Biochemist: What surface does this minibinder cover on its target, the HTH lysR-type domain-containing protein from Clostridia?

The target sequence is MYNLKYKIWLDNDGKVFGQGPYELLVRVKEKGSLSEAAKSMDMSYNKAFNLIKNIEGRLGFSLIKSKTGGVGGGFSLLTDDAENLLQTYAKFYKECEEALNNIFNKYFT

The 81-residue starting binder is GEEAARRILDGFVAGFERALEAPDEREFYRRMDRVNPRAHERVAREIPPEDEALREEVLRLIDEIDKHPEPDFRRAQALRQ

This is the structural model for those sequences.
């Protein structure tokens, strides 16, 4: 019995978004904290921050906002654009998953 | 310069030590969500972009502190006394 494995990401002359950034943002939403989200993924705050800023630059919109605008954020919130991106990506990924499983089952089960 | 880097690191260490005084993990991370962004903003503001090596070194040292190997906040607080 074979198992289907694959990776999917959005690319525009380099990776723009994918499962890793998706998971990080989901954890930020759940925890309200970029520091805690990063720690839960065994990732430094600096690495998580740079990942988000790089993606924001490629997307052209912000993903995370701090409560106090950078003077001393007590928590991290997703922007509305980030919420929409997460919802869209989740639906996209689920439809891809279903389609790939259907094709896989047609040929290998 | 290096004086700005030292002041940024001193500020991060002081903030990190005060975050370790938190009564639980939730409050620790709320405090770190003030400490971490401030350090990043100070690096961008106080170290010229032409001095990329110094910026990277400061952020590397912050990463070393942030990855402290002790998982128990109360044990870490006791050991720092």
């Amino acid at each position: 019995m074979y198992n289907l494995k694959y990776k999917i990401w959005l690319d525009n002359d380099g990776k723009v978004f994918g499962q890793g950034p998706y998971e990080l943002l989901v954890r930020v939403k759940e925890k309200g904290s970029l520091s805690e989200a990063a720690k839960s993924m065994d990732m430094s705050y600096n690495k998580a921050f740079n990942l988000i800023k790089n993606i924001e630059g490629r997307l052209g919109f912000s993903l995370i906002k701090s409560k106090t605008g950078g003077v001393g954020g007590g928590f991290s919130l997703l922007t509305d654009d980030a919420e929409n991106l997460l919802q869209t990506y989740a639906k996209f990924y689920k439809e891809c998953e279903e389609a790939l499983n259907n094709i896989f089952n047609k040929y290998f089960t | 310069g290096e004086e700005a880097a030292r002041r940024i690191l001193d500020g991060f260490v002081a903030g990190f030590e005060r975050a370790l005084e938190a009564p639980d993990e939730r409050e620790f991370y709320r405090r770190m969500d003030r400490v971490n962004p401030r350090a990043h903003e100070r690096v961008a503001r106080e170290i010229p972009p032409e001095d990329e090596a110094l910026r990277e070194e400061v952020l590397r040292l912050i990463d070393e502190i942030d990855k402290h190997p002790e998982p128990d906040f109360r044990r870490a607080q006791a050991l720092r006394q």

Structural biologist: It covers a helical patch around target Ser35, Tyr45, Asn46 and Phe49, and a glycine-rich loop leading to target Phe75. The structures, and every gain, loss or tie I describe, are computed rather than measured.

Biochemist: So if I introduce R30L and D63L into the binder, does binding go down?

Structural biologist: Yes, it is predicted to drop. Binder Arg30 only grazes the target loop, while binder Asp63 hydrogen-bonds to target Asn46, which a leucine side chain cannot do. That may explain it, but the variant has no reliable pose to inspect.

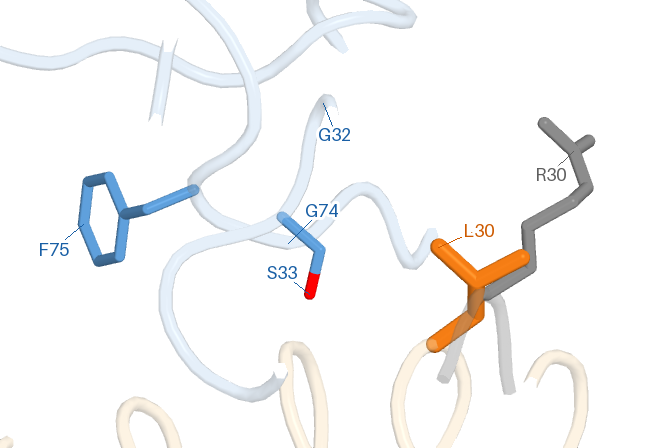
R30L near target Gly74 and Phe75, with the old side chain gray, the new one orange and target residues blue. Dashes in these pictures mark polar contacts in a single prediction; the text follows the consensus of the predictions, so the two can differ.

Biochemist: Would you expect H40A with E41Q to destabilise the complex?

Structural biologist: Yes, it is likely much less stable, and its arrangement becomes uncertain. Binder His40 rests against target Tyr45, Asn46 and Phe49, whereas binder Glu41 has no steady partner. Losing the histidine ring seems the likelier cause.

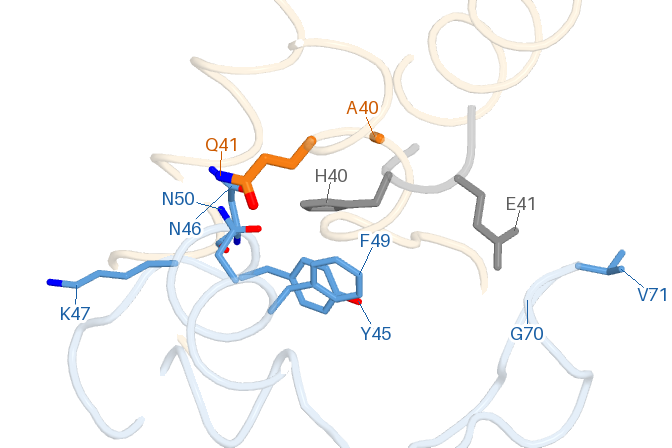
H40A and E41Q overlaid on the earlier pose, near target Tyr45, Asn46 and Phe49.

Biochemist: What happens to binding with H40Y and D63E?

Structural biologist: Predicted binding gets much weaker, with no dependable placement. Both original binder residues touch target Asn46, and both replacements are longer, so they may not fit there despite related chemistry.

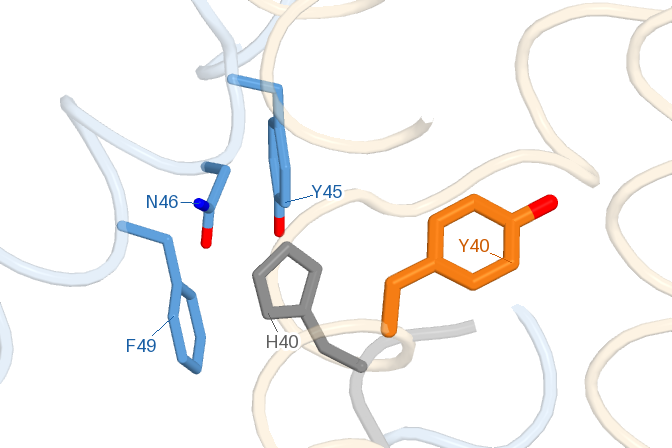
H40Y overlaid on the earlier pose, near target Tyr45, Asn46 and Phe49.

Biochemist: Tell me how R34K with N36H alters the interaction.

Structural biologist: The modelled interaction is about the same, so the starting design remains the current lead. Binder Lys34 only brushes the loop where arginine lay against target Gly72 and Gly73. Binder His36 keeps asparagine's contact with target Tyr45 but drops its hydrogen bond to target Ser35, suggesting that bond is dispensable.

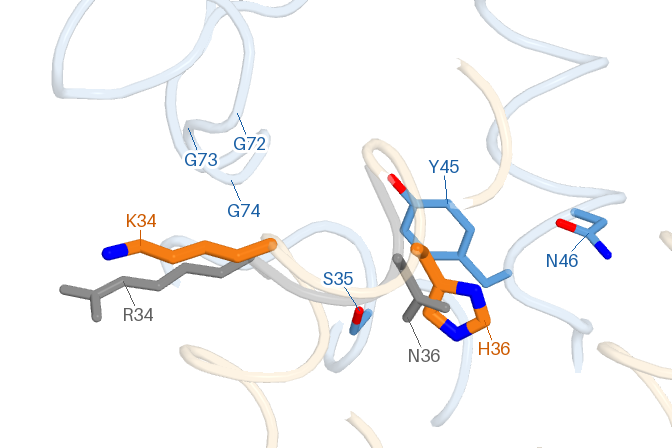
R34K and N36H near target Ser35, Tyr45 and Gly72.

Biochemist: If I introduce Y29T and L59H, does binding go down?

Structural biologist: Yes, sharply in the prediction, and no clear pose emerges. Binder Tyr29 lies across target Ser35, Glu36 and Lys39, a span threonine probably cannot cover. Binder Leu59 only skims target Asn46, though its mutation could contribute.

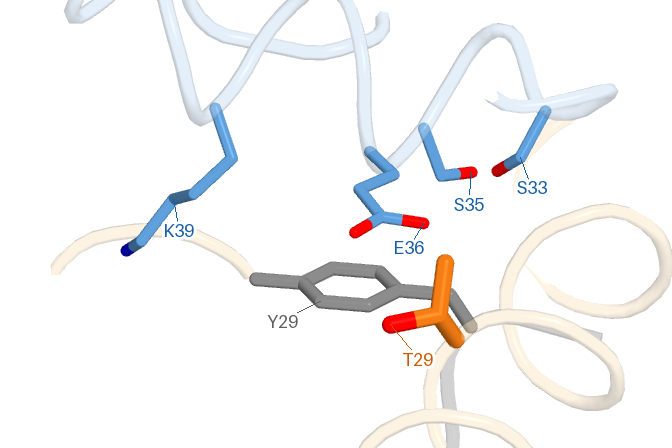
Y29T overlaid on the earlier pose, near target Ser35, Glu36 and Lys39.

Biochemist: Would you expect L59Q with D66E to destabilise the complex?

Structural biologist: Yes, I expect a large loss of stability. Binder Leu59 and Asp66, on helix 3, touch the target only lightly, and the variant cannot be placed reliably, so the contacts don't explain this round.

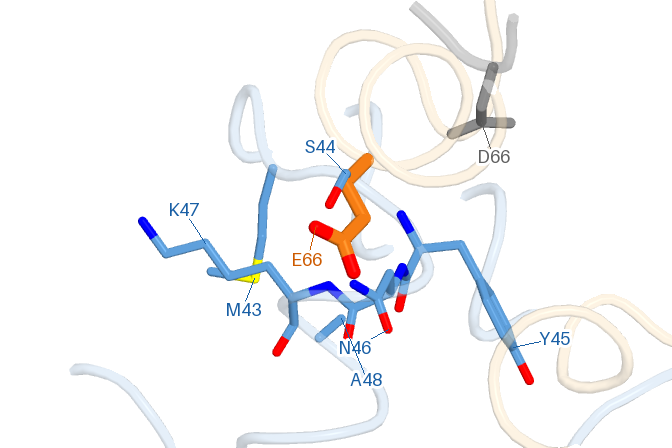
D66E overlaid on the earlier pose, near target Ser44, Tyr45 and Asn46.

Biochemist: What happens if we go with D33G and D66N?

Structural biologist: Computed binding gets far weaker, leaving the pose unresolved. Binder Asp33 hydrogen-bonds to target Ser33 and Ser35, including the latter's backbone. Glycine removes the carboxylate and can loosen a helix, which probably matters more than neutralising the lightly engaged binder Asp66.

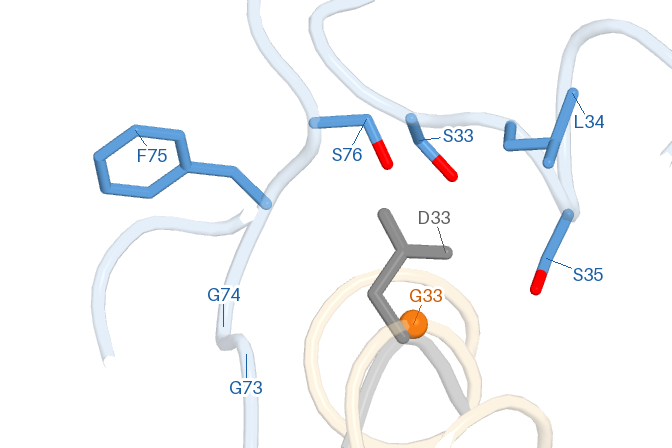
D33G overlaid on the earlier pose, near target Ser33, Ser35 and Gly74.

Biochemist: How do Y29S and R34Y alter the interaction?

Structural biologist: It is predicted to be greatly diminished, without a trustworthy pose. Serine removes the binder ring covering target Ser35, Glu36 and Lys39, while tyrosine replaces a flexible arginine beside the target's glycines. Either could be responsible.

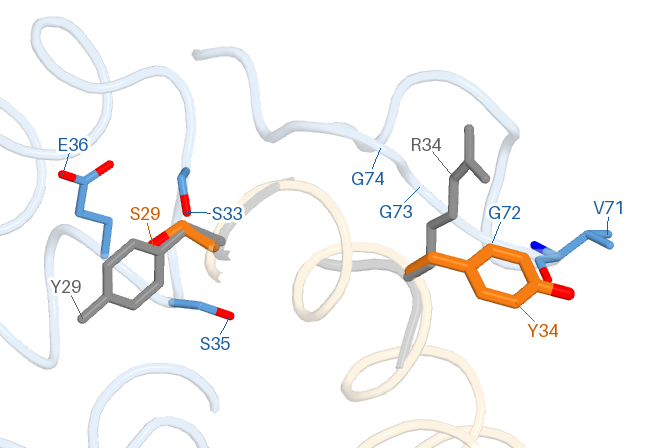
Y29S and R34Y overlaid on the earlier pose, near target Ser35, Glu36 and Gly72.

Biochemist: If I introduce N36F and P37L, does binding go down?

Structural biologist: No, predicted binding goes up greatly, and this becomes the current lead. Binder Phe36 gives up the hydrogen bond to target Ser35 and lies against that serine and target Tyr45. Binder Leu37 touches that tyrosine more lightly than proline did, but may allow a more regular helix 2. Elsewhere, binder Tyr29 and Arg30 gain hydrogen bonds with target Ser35 and Val71 respectively, and binder Asp66 gains a salt bridge to target Lys39. I can't credit either mutation alone.

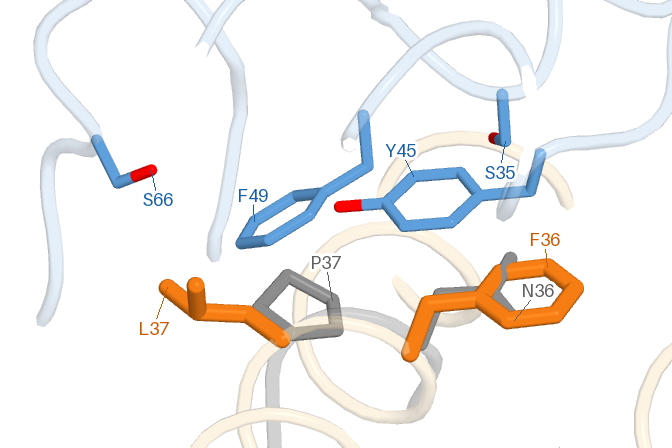
N36F and P37L near target Ser35, Tyr45, Phe49 and Ser66.

Biochemist: Would you expect L37E with H40Y to destabilise that complex?

Structural biologist: Yes, it is likely strongly destabilised. Binder Glu37 gains a hydrogen bond to target Ser66, and binder Tyr40 keeps one to target Asn46 but loses histidine's contact with target Tyr45. Binder Leu59 and Asp63 also lose their hydrogen bonds to target Asn46, so disruption there may outweigh the new bonds.

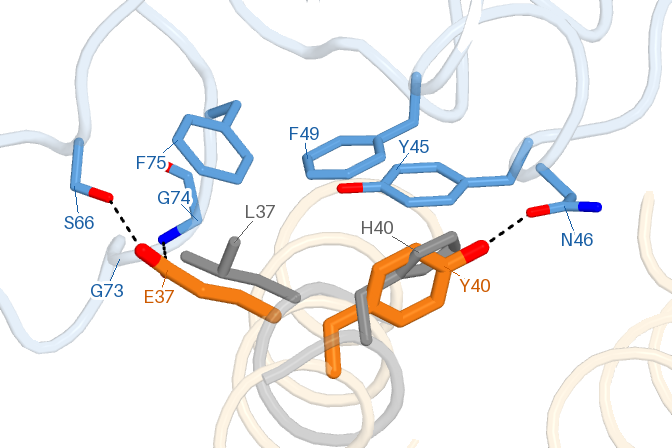
L37E and H40Y near target Tyr45, Asn46, Phe49 and Ser66.

Biochemist: What happens to binding with R30D and D66E?

Structural biologist: It improves in the prediction, and both mutations join the current lead. Binder residue 30 moves its hydrogen bond from the backbone of target Val71 to that of Phe75. Binder residue 66 trades its salt bridge for a hydrogen bond to target Tyr45's backbone. Binder Asp33, Arg34 and Leu37 also settle against target Phe75, which may help. D66E appeared in an earlier losing pair, so context seems to matter.

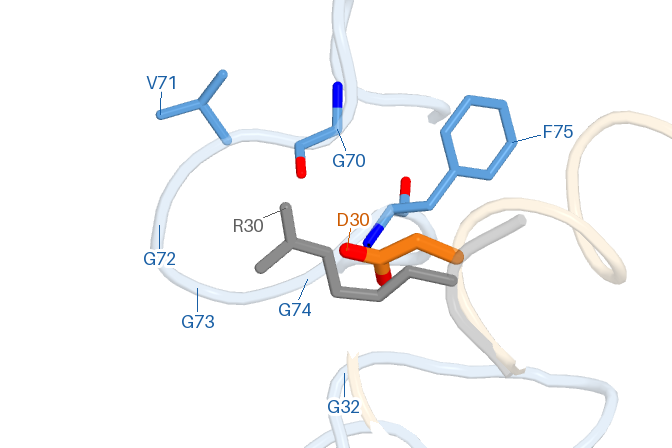
R30D near target Val71, Gly74 and Phe75.

Biochemist: Tell me how D63Y with P69D alters the interaction.

Structural biologist: The computed interaction is greatly diminished. Binder Tyr63 leans on target Ser44, abandoning aspartate's hydrogen bond to target Asn46. Binder position 69, in a loop, has no steady contact either way, making the lost bond the better suspect.

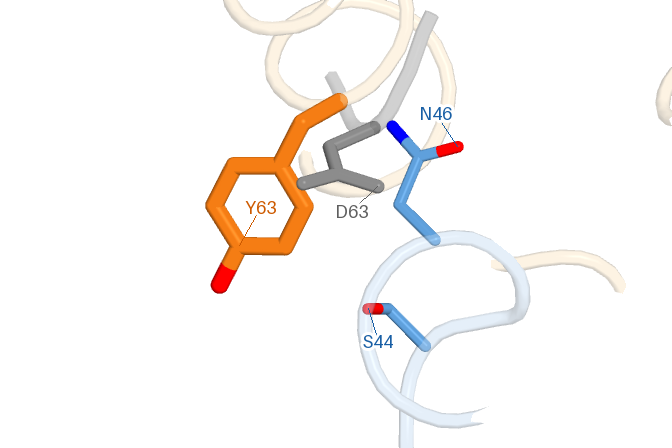
D63Y near target Ser44 and Asn46.

Biochemist: If I introduce Y29R and E66L, does binding go down?

Structural biologist: Yes, it is predicted to drop steeply, with no settled pose. Arginine replaces the binder's aromatic ring with a positive charge near target Lys39, and leucine cannot make glutamate's bond to target Tyr45's backbone. Both could hurt.

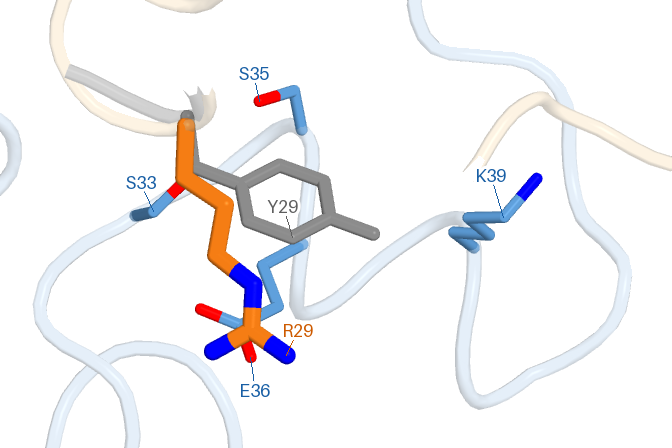
Y29R overlaid on the earlier pose, near target Ser35, Glu36 and Lys39.

Biochemist: Would you expect D30N with L59T to destabilise the complex?

Structural biologist: No, predicted stability stays about the same, and the current lead stands. Binder Asn30 keeps the bond to target Phe75's backbone and adds packing there, so a charge seems unnecessary. Binder Thr59 touches target Asn46 and, like leucine, hydrogen-bonds to it through its own backbone.

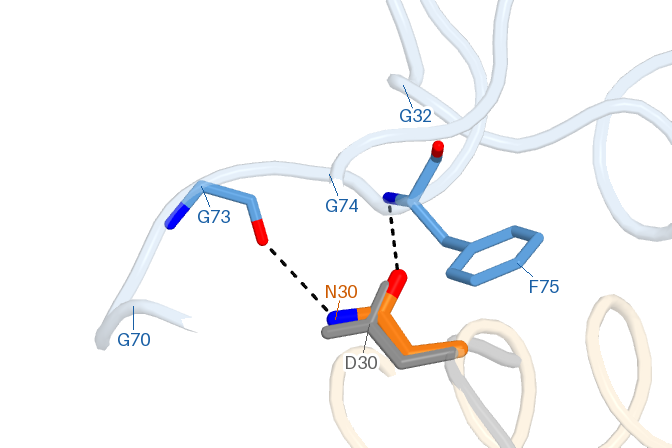
D30N near target Gly74 and Phe75.

Biochemist: What happens if we go with L37F and H40L?

Structural biologist: Modelled binding gets much weaker, and the placement is unclear. Binder Leu40 cannot reproduce histidine's hydrogen bond to target Asn46, and binder Phe37 may be too bulky where leucine meets target Phe75.

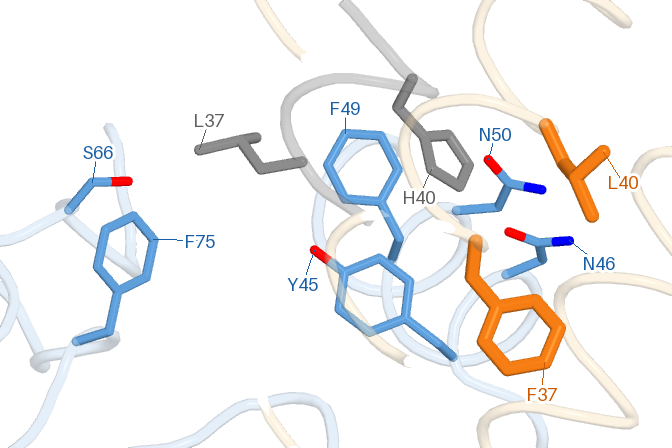
L37F and H40L overlaid on the earlier pose, near target Asn46, Phe49 and Phe75.

Biochemist: How do Y29H and D33S alter the interaction?

Structural biologist: It is predicted to be severely diminished, with no convincing pose. In the current lead, binder Asp33 hydrogen-bonds to target Ser33, Ser35, Ser76 and nearby backbone. A short, neutral serine probably cannot sustain that network, and histidine offers less packing surface than binder Tyr29.

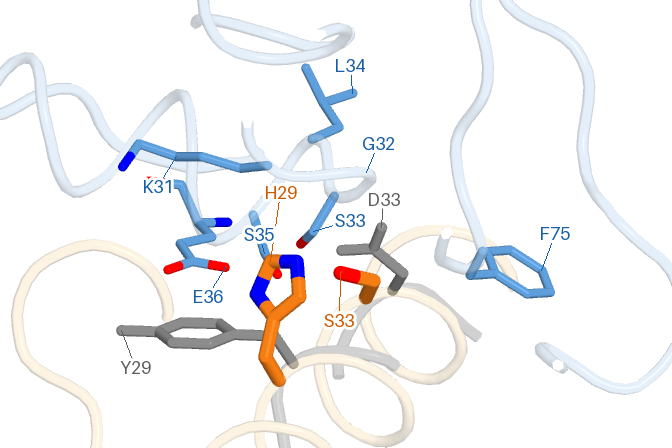
Y29H and D33S overlaid on the earlier pose, near target Ser33, Ser35 and Glu36.

Biochemist: If I introduce F36I and P69E, does binding go down?

Structural biologist: No, predicted binding holds steady, so the current lead stays. Binder Ile36 keeps contact with target Tyr45 and exchanges target Ser35 for Asn46 and Phe49, while binder residue 69 still has no steady partner. Binder Met32 and Glu66 gain packing against that tyrosine as binder His40 loses it. A nonaromatic hydrophobic residue apparently serves here too.

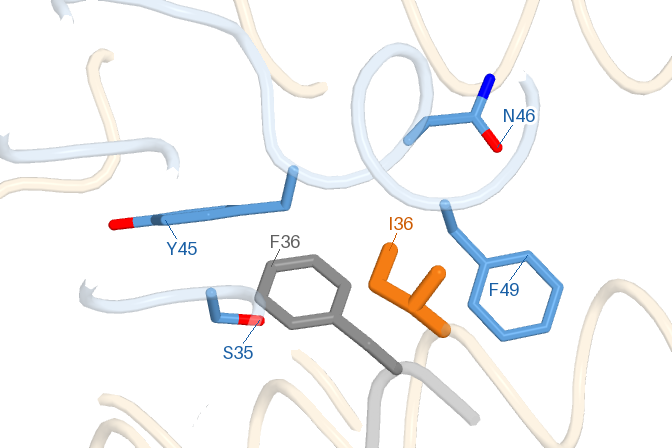
F36I near target Ser35, Tyr45, Asn46 and Phe49.

Biochemist: Would you expect R34G with L59F to destabilise the complex?

Structural biologist: No, I expect it to be stabilised, and both mutations enter the current lead. Binder Phe59 keeps its backbone bond to target Asn46 and adds packing against it. Binder Gly34 loses arginine's contact with target Phe75, but may make room for the loop, since binder Asp33 and Leu37 now meet target Gly74. These changes apparently outweigh the hydrogen bonds that binder Asp30 and Asp33 lose to the backbone of target Phe75 and Leu34.

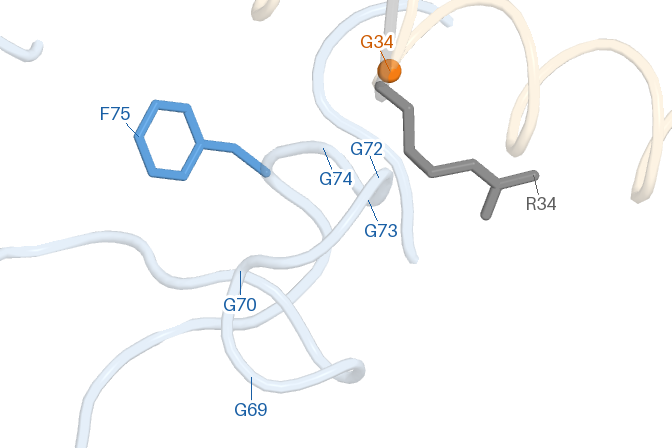
R34G near target Gly72, Gly73, Gly74 and Phe75.

Biochemist: What happens to binding with F59Y and E66A?

Structural biologist: It is predicted to get much weaker, so neither is kept. Binder Tyr59 makes the same contacts as phenylalanine, while binder Ala66 loses the hydrogen bond to target Tyr45's backbone. That loss is the likelier cause, though the added hydroxyl could contribute.

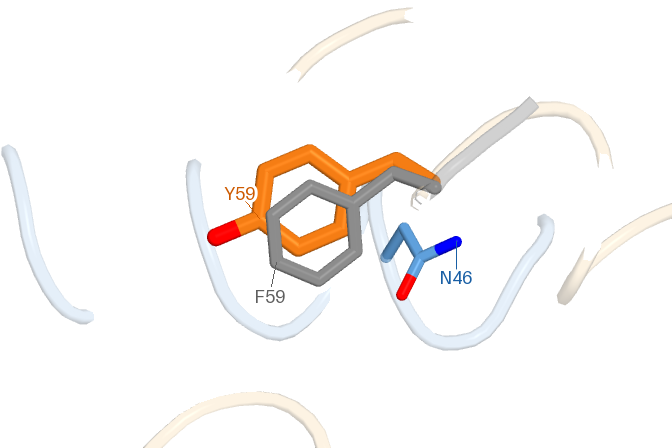
F59Y beside target Asn46.

Biochemist: Which design comes out best overall?

Structural biologist: The one carrying R30D, R34G, N36F, P37L, L59F and D66E. It has a confidently modelled interface and is predicted to bind far better than the start.

Its sequence is GEEAARRILDGFVAGFERALEAPDEREFYDRMDGVFLRAHERVAREIPPEDEALREEVFRLIDEIEKHPEPDFRRAQALRQ

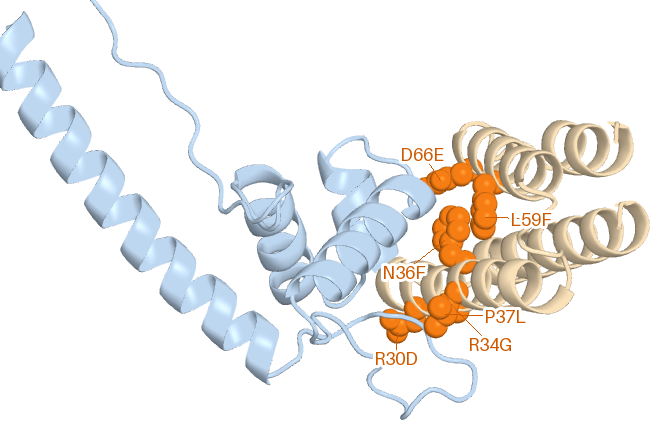
The final complex, with the target pale blue, the binder pale orange and side chains that differ from the start as orange spheres.

Biochemist: So what does this target want from a binder?

Structural biologist: Every round pairs mutations, so individual preferences are inferences. On binder helix 2, the predictions favor Tyr29 covering target Ser35 and Glu36, Asp33 hydrogen-bonding to the target's serines, and His40 bonding to target Asn46 beside Tyr45 and Phe49. They also favor hydrophobic phenylalanine or isoleucine at binder position 36 and leucine at 37. Facing the target loop, the binder accommodates aspartate or asparagine at 30 and needs no long side chain at 34.

On binder helix 3, they favor Phe59 and the short carboxylate of Asp63 against target Asn46, with binder Glu66 reaching target Tyr45's backbone. They argue against alanine or leucine at binder position 66, and against replacing binder Tyr29, Asp33, His40 or Asp63: every pair that changes one of those is predicted to bind less well, even when the replacement is chemically similar.